# Nanobody substitutions against a Lachnospiraceae nucleotidyltransferase domain-containing protein

The target, a nucleotidyltransferase domain-containing protein from Lachnospiraceae, is represented by this sequence: MTSDEYFDAVKALLKQYDVKRAVLFGSRAKGTATPHSDFDIAVSGVEDIDGLRDAIYDIPSLFSTDIVDLDRPLSQNLREDIEQYGIQI

The starting binder is a nanobody (VHH): DVQLVESGGGLVQAGGSLGLSCAASGTTFIVRRVGWYRQAPGKQREMVATSTKNGNTAYADSAKGRFTISRDNAKNTVYLQMNSLKPEDTAVYYCNYIFKLSRGDSATYWGQGTQVTVSS

The predicted pose of the binder on its target:
């Protein structure tokens, strides 16, 4: 599974779980990612974030995604990174 | 405390086989994902195989057809069967567990590593 195919599967799950806002951040948003870098996605408006994480981890891929909940307190550094480099998806 | 113990490494001739195992103890957390990574001298650690909570598997291209990941959930143990070994497979092999915590958070744990050396 390519990184593009994996990312498409993740976006389909974001839609399935009715995520209201999703922002790609981290190395893939900054342009510093390697071919095998993980995905970092910040989300808001997710009723079942636990189920979303379970579904993402079940994708049969060498890639993984860290899900950050924007509806919880974030560190200042993380908030600034999302605001400065984040890509809404 | 969660502890991961790898075993099964060693020296093997090219074309040979080794079976690795990794037993997790010290937790009742649900496993979200398990995997095997390796790190050769001077290289970054890379995933070679993973198994998801529902038993889906994925392999690096270098491992496909030669390596098989499997699990024994009752023993909380993950295995890596490595066949048709090549000198390029020489590395320290690490198991990795991702556990589900409260509120849907995850915790990632790494084993100490086990050396696999494949002689030509």
């Amino acid at each position: 599974m390519t990184s593009d195919e994996y990312f498409d599967a993740v976006k389909a799950l974001l839609k399935q779980y009715d995520v209201k806002r999703a922002v790609l951040f981290g190395s893939r948003a900054k342009g510093t990612a390697t071919p095998h870098s993980d995905f970092d996605i910040a989300v808001s408006g997710v009723e079942d974030i636990d189920g979303l994480r379970d579904a993402i981890y079940d994708i049969p891929s060498l890639f993984s995604t860290d899900i950050v909940d924007l509806d919880r307190p974030l560190s200042q550094n993380l908030r600034e990174d999302i605001e400065q480099y984040g890509i809404q998806i | 405390d969660v502890q991961l113990v790898e075993s099964g490494g060693g020296l093997v001739q090219a074309g040979g086989s080794l079976g690795l195992s990794c037993a997790a103890s010290g937790t009742t957390f649900i496993v979200r994902r398990v995997g095997w990574y390796r790190q050769a001298p001077g290289k970054q650690r890379e995933m070679v195989a993973t198994s998801t909570k529902n038993g889906n598997t994925a392999y690096a291209d270098s491992a496909k057809g030669r390596f098989t990941i499997s699990r024994d959930n009752a023993k909380n143990t993950v295995y890596l069967q490595m066949n048709s070994l090549k000198p390029e497979d020489t590395a320290v092999y690490y198991c990795n567990y991702i556990f589900k915590l409260s509120r849907g958070d995850s915790a990632t744990y790494w084993g100490q590593g086990t050396q696999v050396t494949v002689s030509s």

Residues are numbered sequentially along each chain, without an antibody numbering scheme. All structures here are modelled, and every effect on binding is computed from those models rather than measured.

The site centers on a target helix bearing D50, R53, D54, Y57 and D58, and on the following loop, P60 to F63, with R72 on another loop nearby. At the start, the binder's R32 (CDR1) and K100 (CDR3) form salt bridges with target D50 and D54. Binder T52, N54 and N56 (CDR2) hydrogen-bond to target D58, while binder R32, R33, I98 and S106 surround target Y57. Each candidate is made from the working design, the best so far, and compared with it.

## S106L

What happens when the binder's small, polar S106 in CDR3 becomes leucine?

The substitution is predicted to weaken binding greatly. Serine rests against target Y57, whereas the leucine candidate cannot be placed reliably on the target. Leucine often suits an aromatic neighbor, but its branched shape may fit poorly here. The starting sequence remains the working design.

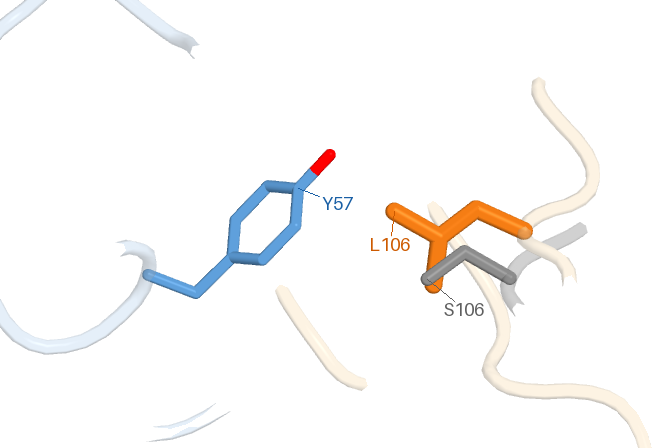
S106L beside target Y57, with the old side chain in gray, the new one in orange and the target in blue. Each close-up shows one of several predicted models, with close polar atoms joined by dashes; some don't hold up in repeat predictions, and the text doesn't count them.

## T57S

What follows from removing a methyl group from binder T57 in CDR2?

Predicted affinity is essentially unchanged. Threonine and serine both only graze target P60, so the methyl probably contributes little to the interface. The working design keeps threonine.

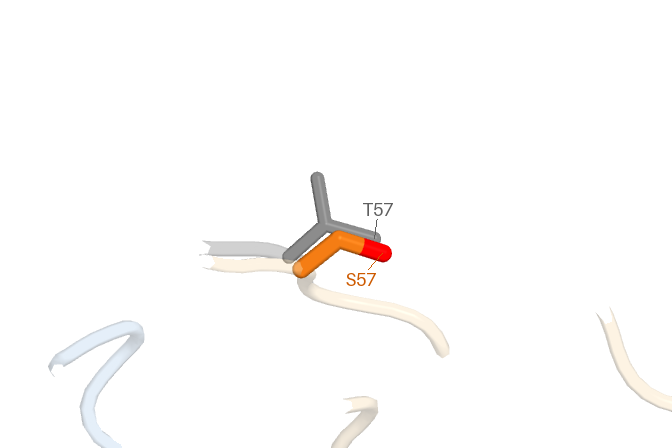
T57S, with no target residue near enough to be drawn.

## N56K

How does the candidate fare with lysine replacing the binder's neutral N56 in CDR2?

Predicted affinity is higher. Asparagine hydrogen-bonds to the side chain and backbone of target D58 and touches P60. Lysine gives up those hydrogen bonds for a salt bridge with D58 and lies along both target residues. Its positive tip probably complements the carboxylate better than an amide does, while its hydrocarbon stem suits the proline ring. N56K enters the working design.

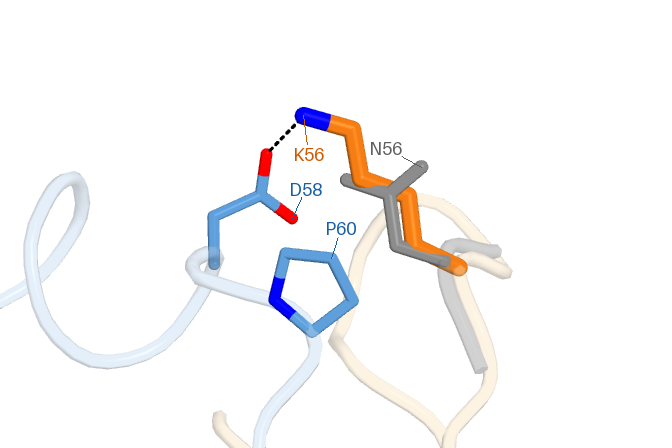
N56K with target D58 and P60.

## R32V/S106W

What if binder R32 in CDR1 shrinks to valine while S106 in CDR3 grows to tryptophan?

The pair is computed to be unfavorable. Arginine forms salt bridges with target D50 and D54, hydrogen-bonds to the D50 backbone and leans on R53 and Y57. Valine retains only the Y57 contact. Tryptophan spreads from Y57 across R53 and D54, but binder D105 loses its salt bridge with target R53.

The added surface may fail to repay the lost charge pairs, although the substitutions cannot be judged separately. Since tryptophan can be modelled at 106, size alone is unlikely to explain the leucine result. Neither substitution is kept.

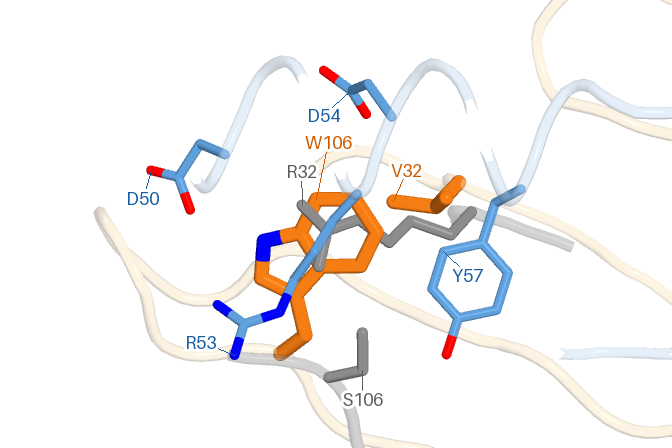
R32V/S106W with target D50, R53, D54 and Y57.

## A58P/D105N

What is the effect of proline at binder A58 in CDR2, together with asparagine at D105 in CDR3?

Predicted affinity is far lower, and the model finds no convincing arrangement for the complex. In the working design, the alanine nestles against target P60 and S61, and the aspartate pairs with target R53. Proline could distort the binder's backbone, and asparagine removes the charge needed for that pairing. Either or both may be responsible, and both are dropped.

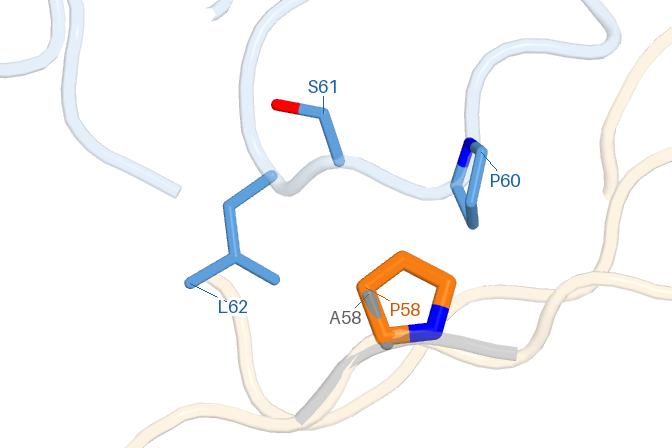
A58P overlaid on the earlier design's pose, with target P60, S61 and L62.

## T52H

How does histidine compare with the binder's T52 in CDR2?

It is computed to be strongly unfavorable. Threonine sits against target D58 and hydrogen-bonds to it, but the histidine candidate has no dependable binding orientation. An imidazole can also donate a hydrogen bond, so the likelier difficulty is fitting a ring into a space suited to a short side chain. Threonine stays.

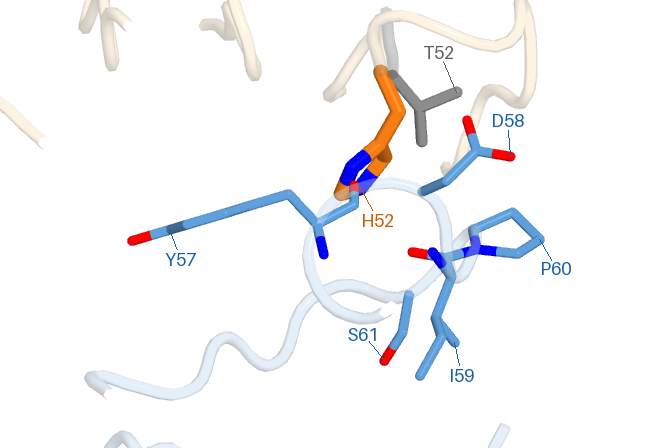
T52H superimposed on the earlier design's pose, with target Y57, D58, I59, P60 and S61.

## A58T/D105Y

What results when binder A58 becomes threonine and D105 becomes tyrosine?

Together they are predicted to weaken binding sharply. No trustworthy complex emerges, so the new contacts are unknown. Threonine might crowd target P60 and S61, which alanine approaches closely, and tyrosine cannot reproduce the aspartate's salt bridge with target R53. The candidate does not separate these possibilities and is set aside.

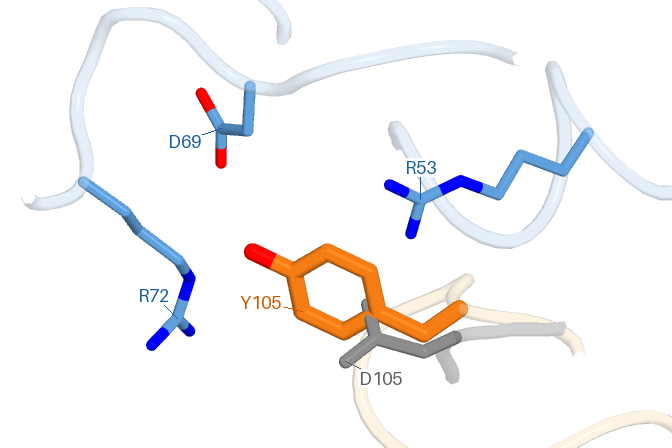
D105Y placed on the earlier design's pose, with target R53, D69 and R72.

## R32T/D105L

What happens when the binder's R32 and D105 both lose their charges, to threonine and leucine respectively?

Predicted affinity falls steeply, and the binder's placement becomes uncertain. The original arginine pairs with target D50 and D54, and the aspartate with target R53. Neither replacement can form a salt bridge, and threonine is also too short to cover the helix as arginine does. These combined losses are a plausible cause, but their shares are unknown. The working design is unchanged.

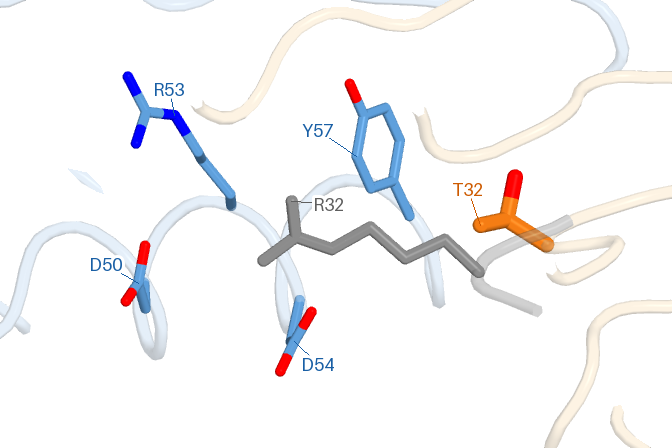
R32T with target D50, R53, D54 and Y57.

## G104A

What does adding a methyl group to binder G104 in CDR3 do?

The substitution is predicted to weaken binding. In the working design, glycine only brushes target D50 and R53. Alanine makes a backbone hydrogen bond to R53, yet binder S106 loses contact with target Y57. Glycine can adopt backbone angles that alanine disfavors, so the methyl may shift the loop at a cost that outweighs the bond. Glycine is retained.

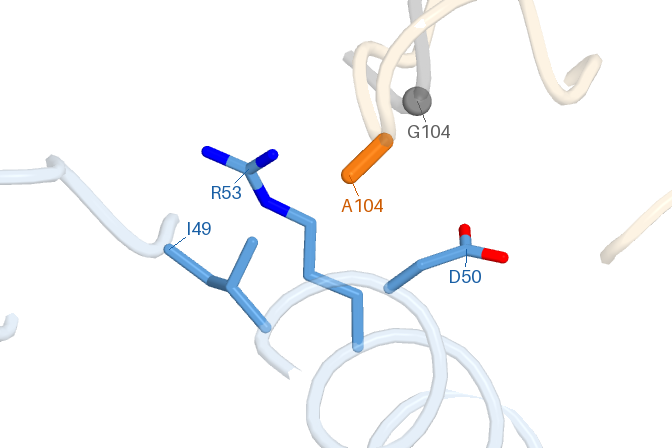
G104A with target I49, D50 and R53.

## K56R

How does arginine compare with the lysine now at binder position 56?

Predicted affinity holds about level. Both residues form a salt bridge with target D58 and lie against D58 and P60. This suggests that the position benefits from a long, positive side chain, with little preference between the two. Lysine stays in the working design.

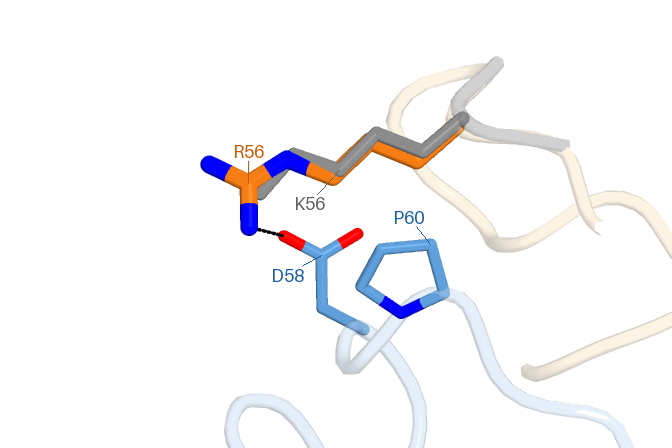
K56R with target D58 and P60.

## K53N

What if the binder's K53 in CDR2 becomes asparagine?

This is computed to be highly unfavorable, and no credible bound pose is found. The lysine makes only glancing contact with target D54 and D58, so direct contacts do not explain so large an effect. Its charge may help over a longer range beside these acidic residues. Lysine is kept.

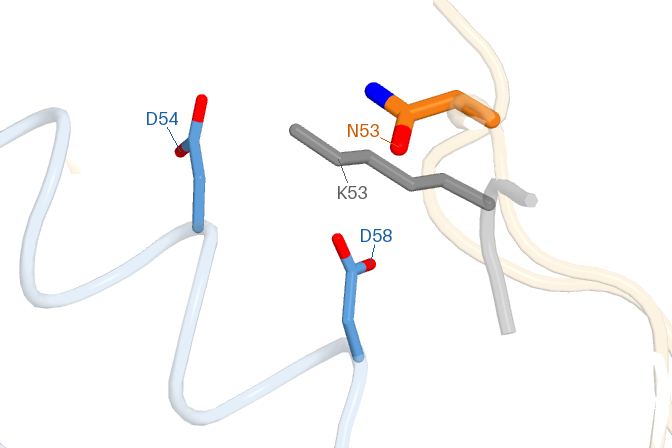
K53N with target D54 and D58.

## T52S

What is the effect of trimming binder T52 to serine?

Predicted affinity is lower. Serine preserves the hydrogen bond and contact with target D58, and binder K100 settles against target D50. However, binder N54 loses its backbone hydrogen bond to D58, K56 leaves target P60, and S106 leaves target Y57. Threonine's methyl may help seat CDR2, which, with the histidine result, suggests a closely fitted space. The working design keeps T52.

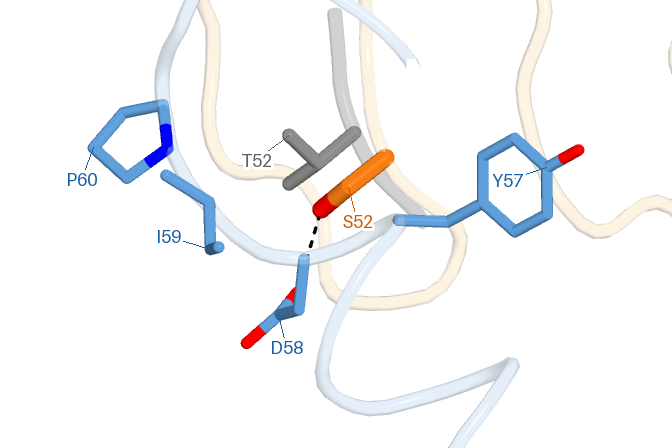
T52S with target Y57, D58, I59 and P60.

## S102A/R103P

How does the candidate fare with alanine at binder S102 and proline at R103, both in CDR3?

The pair is predicted to strengthen binding. Serine has no consistent target contact, and alanine merely skims target D50. The binder's R103 sits near target R72, a like charge, whereas proline removes that repulsion and hydrogen-bonds to R72 through its backbone. Binder G104 gains backbone hydrogen bonds to target D50 and R72, and S106 gains contact with target R53.

There are losses too: the salt bridges from binder K100 to target D54 and from binder D105 to target R53, and the backbone hydrogen bond from binder N54 to target D58. Less repulsion and a better-seated loop may outweigh them, though neither substitution can be credited alone. Both join N56K in the working design.

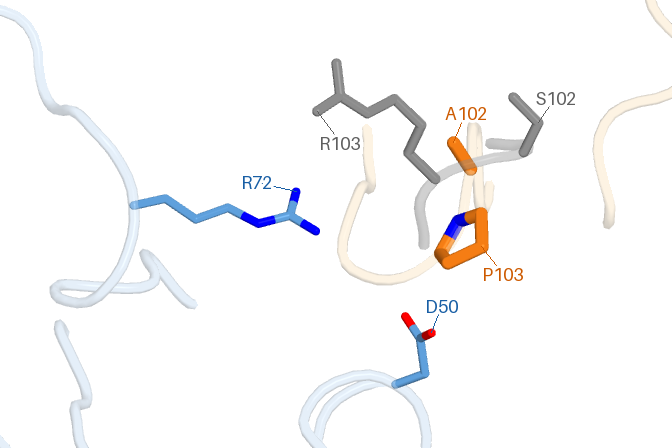
S102A/R103P with target D50 and R72.

## R32Y/D105Y

What happens when binder R32 and D105 both become tyrosine?

The pair is computed to be roughly neutral. Y32 lies across target R53, D54 and Y57, giving up arginine's salt bridges and hydrogen bond but also its repulsion with R53. Binder K53 gains a salt bridge with target D54. D105 is by now only loosely engaged, and Y105 rests against target R72 and hydrogen-bonds to it, while binder G104 loses its own bond to R72.

Gains and losses appear to balance. Tyrosine at 105 is thus tolerated here, although both the partner substitution and the loop differ from those in A58T/D105Y. Neither substitution is adopted.

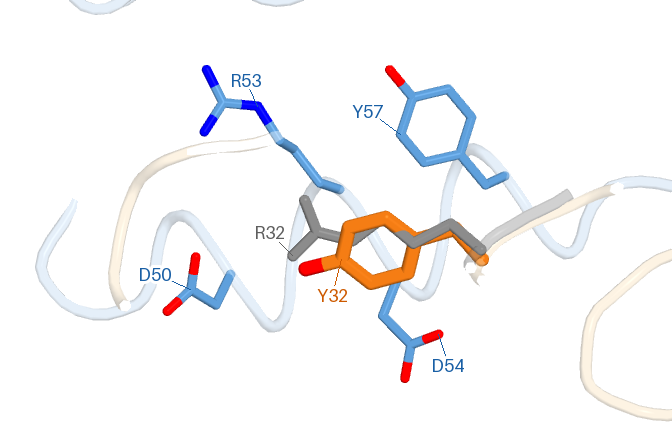
R32Y from the R32Y/D105Y candidate, with target D50, R53, D54 and Y57.

## R32Y/K100R

What if binder R32Y is instead combined with arginine at K100 in CDR3?

Binding is predicted to stay much the same. Y32 covers target R53, D54 and Y57 and retains the hydrogen bond to the D50 backbone. R100 touches target D50 without lysine's salt bridge, while binder K53 again pairs with target D54. That new pairing may offset some of the lost attraction. The working design stays as it is.

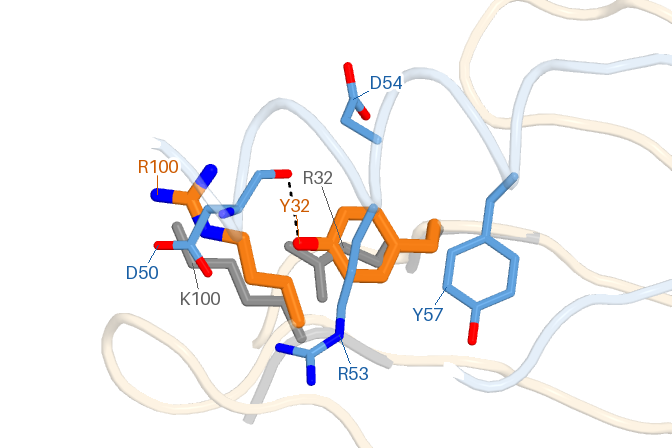
R32Y/K100R with target D50, R53, D54 and Y57.

## R32Y

What does tyrosine at binder position 32 do on its own?

Predicted affinity shows no clear change. Tyrosine keeps the hydrogen bond to the target's D50 backbone and spans R53, D54 and Y57. Binder K53 pairs with target D54, and K100 moves against target D50, perhaps compensating for arginine's lost salt bridges.

A positive charge therefore seems dispensable at 32 in this background when a large side chain covers the helix. The result also implies that D105Y and K100R add little either way alongside R32Y. Arginine remains in the working design.

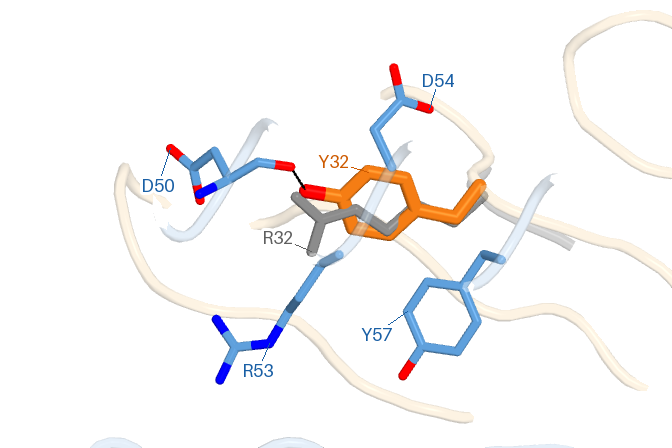
R32Y with target D50, R53, D54 and Y57.

## T52E/Y59H

What follows when binder T52 becomes glutamate and Y59 becomes histidine, both in CDR2?

Predicted affinity is much lower, with no well-defined complex. Threonine hydrogen-bonds to target D58, while the tyrosine has only marginal contact with target L62. Glutamate would put a longer, negative side chain beside D58, a likely mismatch given the other results at 52. A contribution from Y59H cannot be excluded, and both are discarded.

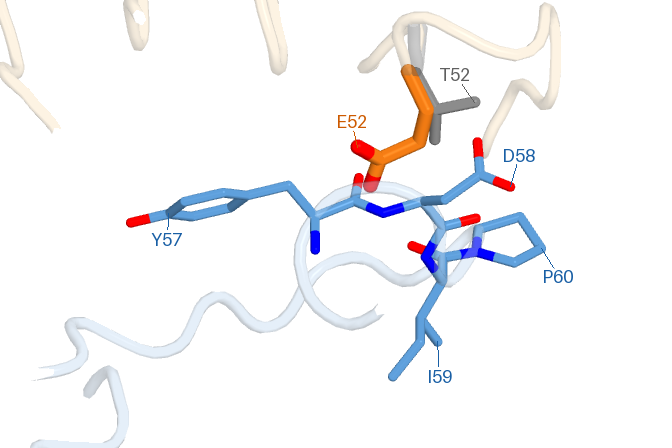
T52E mapped onto the earlier design's pose, with target Y57, D58, I59 and P60.

## F99L

How does leucine compare with the binder's F99 in CDR3?

The substitution is computed to be favorable. Neither residue contacts the target consistently, and binder R32 even loses its hydrogen bond to the target's D50 backbone. The contacts do not explain the gain, though an indirect effect on CDR3's shape is possible. F99L is carried forward.

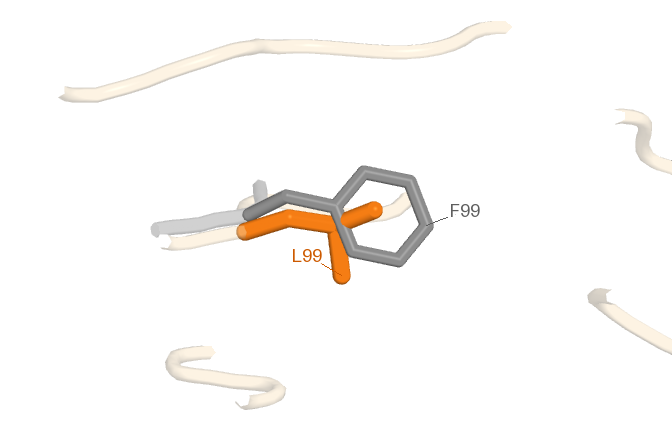
F99L, with no target residue within drawing range.

## The resulting design

The best design overall carries N56K/F99L/S102A/R103P: DVQLVESGGGLVQAGGSLGLSCAASGTTFIVRRVGWYRQAPGKQREMVATSTKNGKTAYADSAKGRFTISRDNAKNTVYLQMNSLKPEDTAVYYCNYILKLAPGDSATYWGQGTQVTVSS

Its predicted affinity is far higher than that of the starting nanobody, although the modelled interface is only moderately confident.

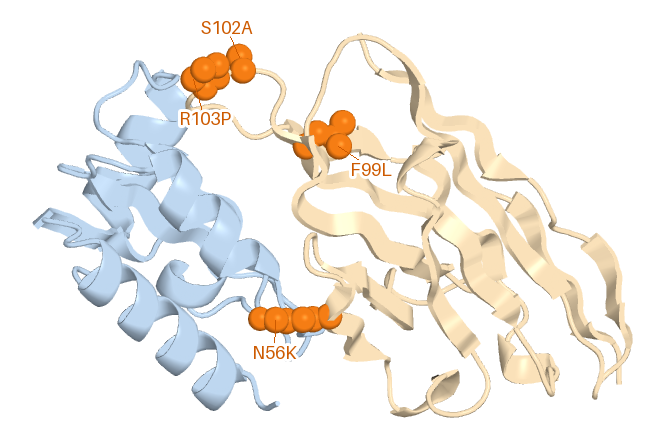
The whole final complex, with the target in pale blue, the binder in pale orange and the side chains that differ from the start as orange spheres.

## What this target wants from a binder

Around target D58 and P60, the predictions favor threonine at binder position 52 and lysine or arginine at 56, with N54 supplying further hydrogen bonds. They also favor keeping binder K53 near the acidic helix face. Histidine or serine at 52 and asparagine at 53 are best avoided, and glutamate at 52 is suspect. Alanine at binder position 58 is the safer choice against target P60 and S61, although its replacements appear only in pairs.

Along the helix, the predictions favor a large side chain at binder position 32, either arginine or tyrosine. Valine and threonine there occur only in unfavorable pairs. Binder K100 pairs with target D50, R33 and I98 flank target Y57, and framework M47 meets target L62. These last three positions are untested.

In CDR3, the predictions favor alanine and proline together at 102 and 103, which removes a positive charge near target R72. They favor glycine at 104, whose backbone bonds to target D50, R53 and R72, and serine over leucine at 106. Position 105 appears tolerant of tyrosine in that remodelled loop. Leucine is also preferred at 99, so even a residue without steady target contact can change predicted affinity.